# Recognition of an Acidiplasma HxlR-type protein by a minibinder

The target, an HTH hxlR-type domain-containing protein from Acidiplasma: MDGRQKYCMVKFNDELVCIDNSIELFRLLGKKYTIMIMTLLANNKLKNQNFNKIVNDLPGSDKTLISLRIKQLTKFGIIERKSYGNITYELTDRGNEILRLILPLFRKMQYDQLI

The starting design, a 74-residue minibinder: SEIEALRQIVALTEGDPAARGVRLFSLAELVVLGDPEGRRLARRAFEEVLRGDDTDDYVDLAHMVLSYIDRLDQ

Co-folded model of the target and the binder:
Amino acid sequence: MDGRQKYCMVKFNDELVCIDNSIELFRLLGKKYTIMIMTLLANNKLKNQNFNKIVNDLPGSDKTLISLRIKQLTKFGIIERKSYGNITYELTDRGNEILRLILPLFRKMQYDQLI
Amino acid sequence: SEIEALRQIVALTEGDPAARGVRLFSLAELVVLGDPEGRRLARRAFEEVLRGDDTDDYVDLAHMVLSYIDRLDQ
């Protein structure tokens, strides 16, 4: 049985749920800069976010790795490249949905101090 | 239930390098949801991340989850 069939056998409320398409997404979500780029773009949706601005707002300023991550996020449909005048980047509707689902996990682990 | 679905994902992804991300994020979610078995498995899995190469993609997640688990175990 290949991996695609294996990952379509998850039961939820008496139905089989397929997570095969999520495997590569969660590989990307774990990579350096992924969540930071998504949060940056969500927080600055009213401003032009070109490559240099993204690099300057991230720790380490690793242009090569950030460029790779942007290409990967674009390929997955999480961000999109806009080319009206200058080249800029923004979250897609899919990117906003993914961030909305995953961000509370990070917030709870960082900010939940209650006993 | 959501916990039962996450437990199934954790079981199905065991030992599959391609599904490592799904497995680790599923374990992190089980910890947040308060699943005791998930907490135990998450501690083991994320400690293994930190015992490995410090350039592992999941090092930051491992630190965050293990710090949270340590707080829960107090």

The target's site comprised a strand and loop segment (K6 to F12), a stretch from I19 to M36, and a C-terminal region around L105, F106 and M109. Binder helix 1 lay along the first, helix 2 bridged the other two, and helix 4 met the last. All structures and binding effects described here were computational predictions, not measurements.

## The helical face

In trial 1, scoring A19L/V22T/V32T suggested much poorer binding than the starting design. The target's Y7 had lain against A19, its I23 and F26 against V22, and its L105, K108 and M109 against V32. The variant had no reliable pose. Threonine matches valine in size but adds a hydroxyl, which may have suited these largely nonpolar patches poorly.

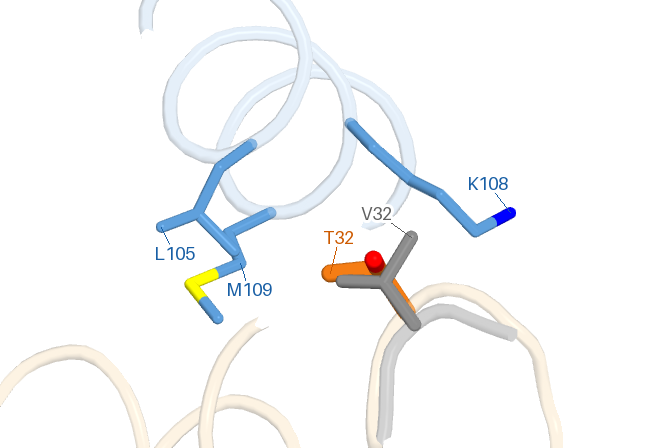
The binder's V32->T by target L105, K108 and M109, with the old side chain gray, the new one orange and target residues blue. Dashes in these pictures mark polar contacts in a single prediction; the description keeps to bonds found in a majority of the models.

For Q8->M/E29->I/M64->W in trial 2, the predicted binding outlook was strongly negative. Binder Q8 had hydrogen-bonded to the backbone of target K11, a role methionine's side chain could hardly fill. Binder M64 had rested on target F106 and M109, where tryptophan may have been too bulky, while E29 had only grazed the target. No dependable pose emerged to test these ideas.

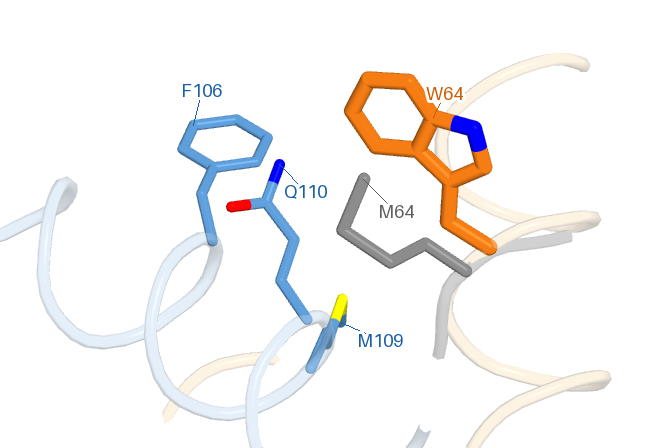
The binder's M64->W by target F106, M109 and Q110.

Trial 3 assessed L12->W/A18->E/F25->M; the binder was predicted to fall far below the starting design. Binder L12 had met target K6 and Y7, and A18 had been peripheral. Binder F25 had nestled against target F26, L29, G30 and F106, and flexible methionine may have replaced its flat ring poorly. The variant's placement was uncertain.

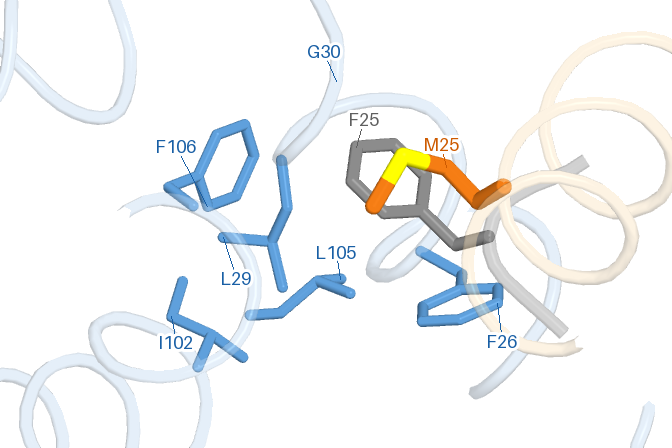
The binder's F25->M by target F26, L29, G30 and F106.

Introducing F25->L/D57->I in trial 4 was expected to lower binding sharply. It removed both the binder's aromatic ring and the carboxylate that had formed a salt bridge with target K31. Either loss could explain why no convincing complex was found.

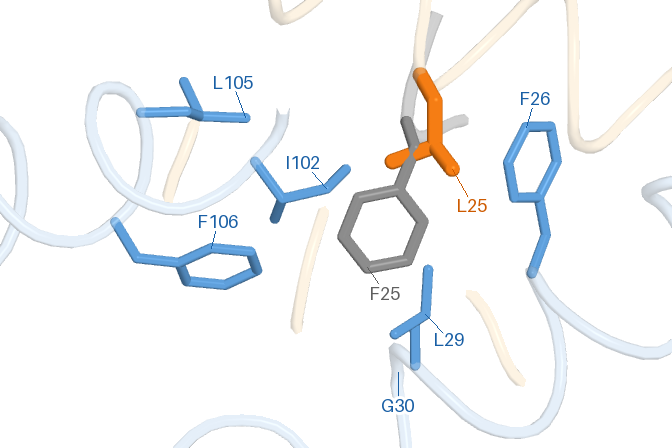
The binder's F25->L by target F26, L29, G30 and F106.

In trial 5, scoring A5->Q/Q8->E/F25->H pointed to much weaker binding, with no trustworthy pose. Glutamine added bulk where binder A5 had touched target F12, and glutamate lacked Q8's hydrogen-bond donor. Histidine kept a ring at binder position 25, but perhaps too polar a ring for that patch.

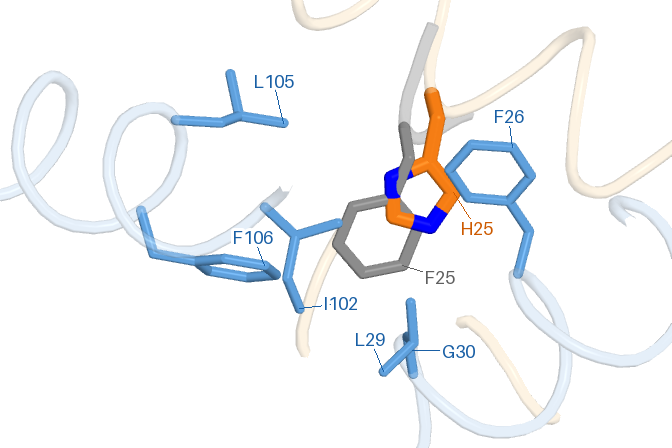
The binder's F25->H by target F26, L29, G30 and F106.

For V22->L/Y58->N/M64->K in trial 6, the computed outlook was very unfavorable. Leucine lengthened the side chain facing target I23 and F26, asparagine removed a ring lying over target G30, and lysine brought charge toward target F106 and M109. The complex was too uncertain to show which mattered.

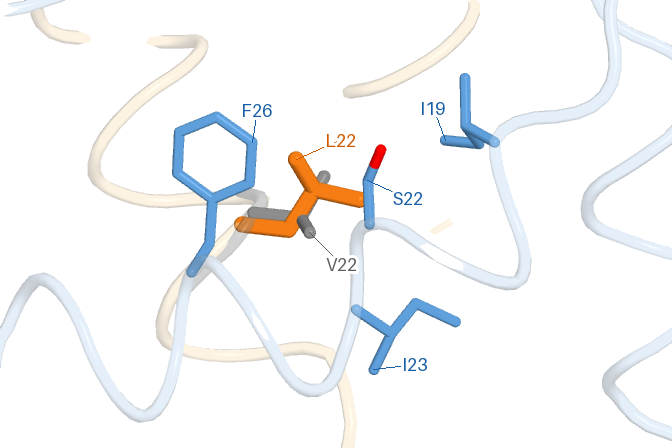
The binder's V22->L, overlaid on the earlier design's pose, by target I19, S22, I23 and F26.

## The rim and its loops

Trial 7 assessed E2->P/D16->G/G21->L; the model placed it far behind the starting design, without a settled pose. Binder E2 and G21 had scarcely met the target, but D16 had hydrogen-bonded to target Y7. Glycine removed that side chain, and leucine may have crowded the space beside target F26 and R27.

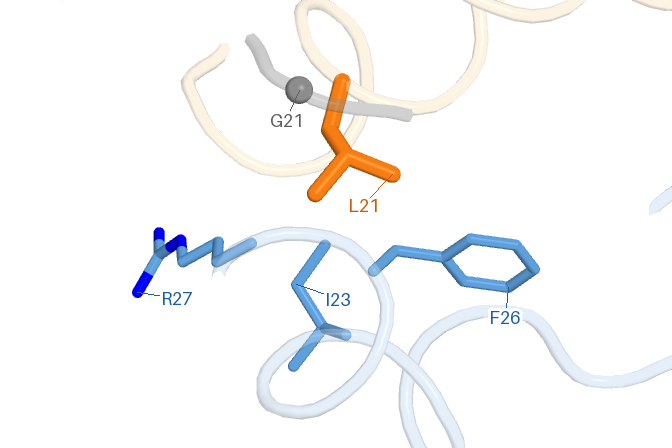
The binder's G21->L by target I23, F26 and R27.

Introducing D60->E/R71->Q in trial 8 was predicted to raise binding greatly, and this became the best design so far. Binder D60 had lacked a steady contact, whereas the longer E60 just reached target K32 and M36. Binder Q71 gave up arginine's faint contact with target D112 and Q113.

Elsewhere, binder D16 gained a salt bridge to target K6, and binder Y58 a backbone hydrogen bond to target G30. Binder L12 traded its contacts with target K6 for packing on M9, and D57 stopped packing on target K31. The binder may have seated itself differently, since the changed residues' own contacts explained little.

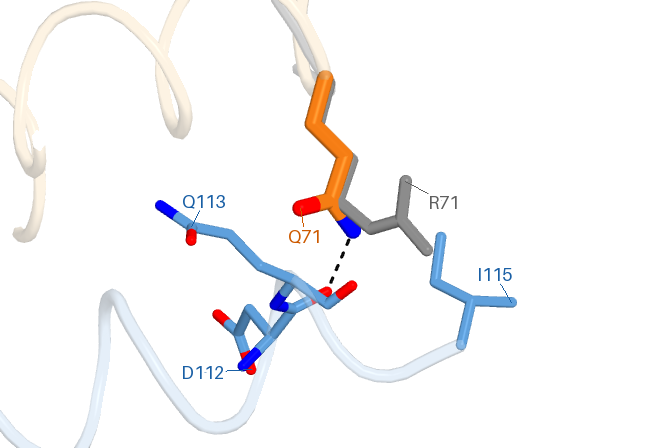
The binder's R71->Q by target D112, Q113 and I115.

In trial 9, scoring Q8->A/L12->A/D73->E suggested far poorer binding than the best design so far. Binder D73 had made no steady contact, but Q8 and L12 had together covered target Y7, M9, V10 and K11. Trimming both to alanine plausibly loosened helix 1, and no reliable pose remained.

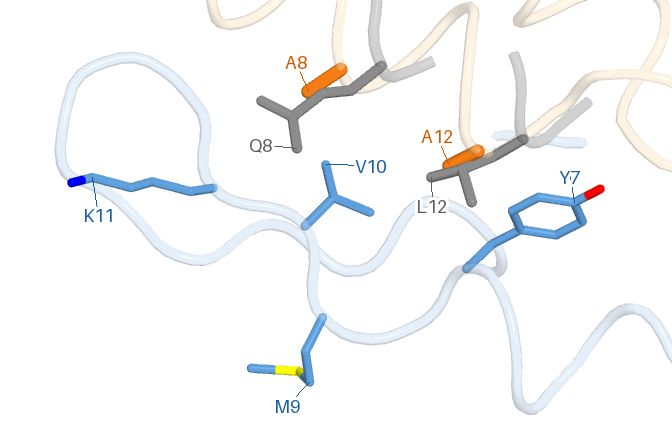
The binder's L12->A and Q8->A by target Y7, M9, V10 and K11.

## The nonpolar patches and their borders

For E29->I/M64->A in trial 10, the predicted outlook was strongly negative. Binder I29 packed on target L101, where glutamate had only brushed L105. Binder A64 kept target F106 but lost M109 and Q110. Binder Y58 also lost its hydrogen bond to target G30, and V32 its contact with target K108. New packing, including binder F25 on target I102, apparently did not compensate.

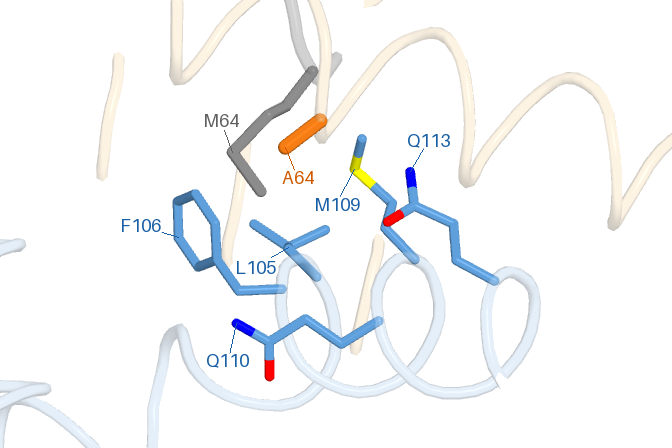
The binder's M64->A by target F106, M109 and Q110.

Trial 11 assessed S1->D/V22->L; the binder was predicted to trail the best design so far by a wide margin. Binder position 1 remained peripheral. Binder L22 kept target F26 but exchanged I23 for I19, while the target's M9 lost its packing with L12 and its K6 the salt bridge with D16. The longer side chain may have displaced the binder, consistent with trial 6, although neither trial isolated it.

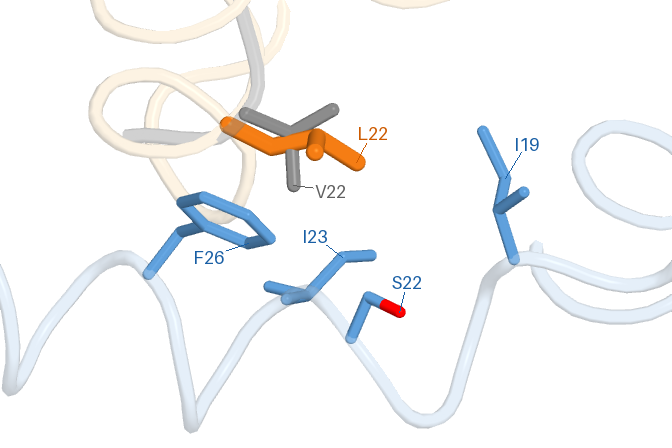
The binder's V22->L by target I19, S22, I23 and F26.

Introducing L12->I/T13->R/V32->I in trial 12 was expected to weaken binding severely. The first two changes reshaped the binder's surface against target Y7, and the third added a carbon against target L105, K108 and M109. A close fit may have been disturbed, but the pose was too doubtful to tell.

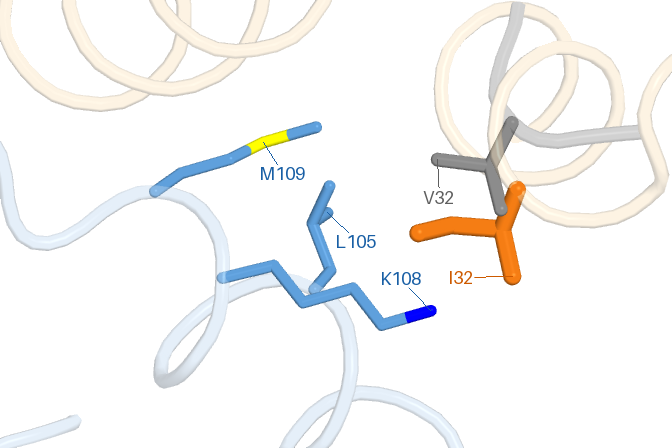
The binder's V32->I by target L105, K108 and M109.

In trial 13, scoring F25->V/V32->Y/M64->L again suggested much poorer binding, with no credible pose. Valine shrank the side chain facing target F26, tyrosine enlarged the one facing target L105, and leucine put a branch beside target F106. These residues were all largely hydrophobic, so shape may have been the difficulty.

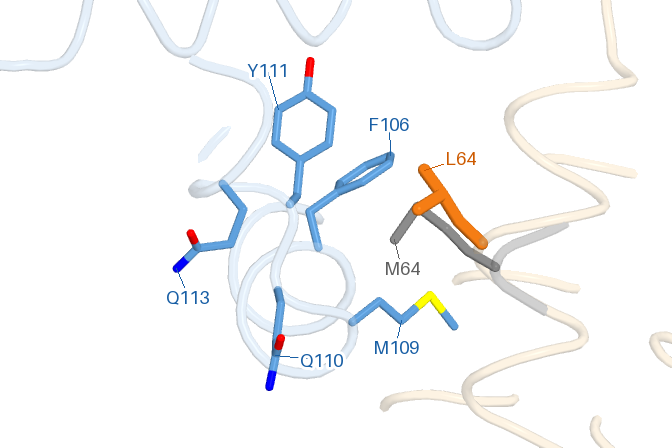
The binder's M64->L by target F106, M109, Q110 and Y111.

For M64->A/V65->T/Q71->R in trial 14, the predicted outlook was positive, and the variant became the best design so far. Binder A64 kept target F106 and M109 and exchanged Q110 for Y111. Binder T65 touched target M109 as valine had, and the restored R71 grazed target M109 and Q110. A small residue may have let helix 4 settle beside target Y111. Yet the same alanine had accompanied a large predicted loss in trial 10, so the credit belonged to the combination.

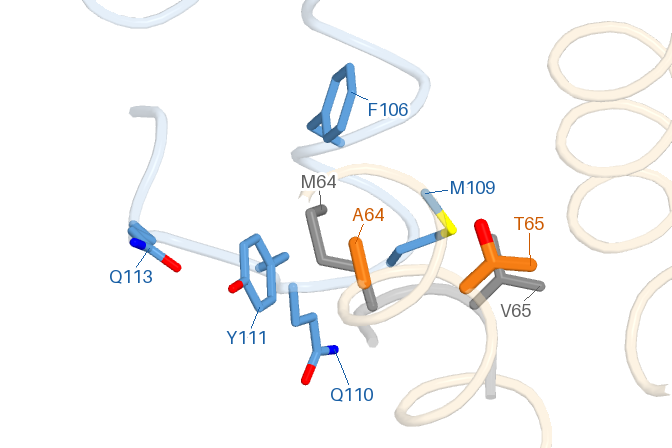
The binder's M64->A and V65->T by target F106, M109, Q110 and Y111.

Trial 15 assessed D16->E/F25->D; the binder was computed to perform far below the best design so far and could not be placed reliably. Glutamate kept the charge but lengthened the side chain that had bonded to target K6 and Y7. Aspartate put a charge against target F26, L29 and G30, where shedding water would probably be costly.

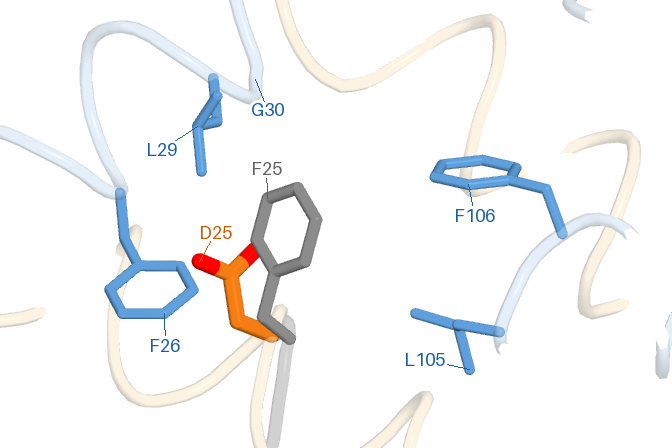
The binder's F25->D, overlaid on the earlier design's pose, by target F26, L29 and G30.

Introducing S1->M/F25->Y in trial 16 was predicted to lower binding steeply, again without a firm pose. Binder S1 had only skimmed target F12, making tyrosine the likelier cause. Its hydroxyl may have found neither room nor a partner near target F26, L29 and G30.

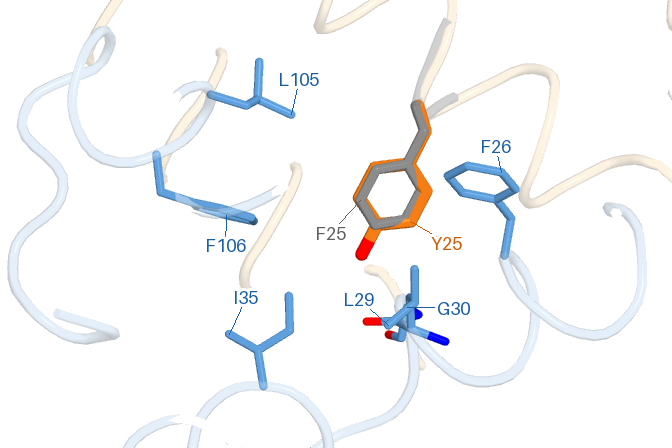
The binder's F25->Y, overlaid on the earlier design's pose, by target F26, L29 and G30.

## The whole interface

The best design overall came from trial 14: SEIEALRQIVALTEGDPAARGVRLFSLAELVVLGDPEGRRLARRAFEEVLRGDDTDDYVELAHATLSYIDRLDQ

It carried D60->E/M64->A/V65->T, with position 71 back to arginine. Its interface was modelled with confidence, and its predicted binding was far better than at the start.

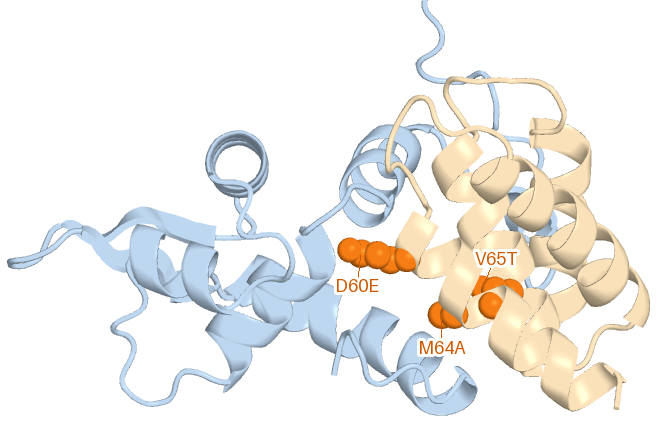
The final complex, with the target pale blue, the binder pale orange and side chains that differ from the start as orange spheres.

The predictions favored a closely fitted nonpolar center: phenylalanine at binder position 25 against target F26, L29 and G30, valine at 22 against target I23 and F26, and valine at 32 against target L105, K108 and M109. On helix 1, binder Q8 bonded to the backbone of target K11, and L12 covered target Y7 and M9. At the rim, binder aspartates 16 and 57 paired with target K6 and K31, and Y58 lay over target G30. On helix 4, the favored combination put glutamate at 60 against target M36, and alanine and threonine at 64 and 65 against the patch formed by target F106, M109 and Y111.

The predictions disfavored every variant that replaced binder F25, V22 or V32, altered Q8, L12, D16 or D57, or put tryptophan, lysine or leucine at 64. Because changes always came in groups, these were cautions rather than proof about any single residue.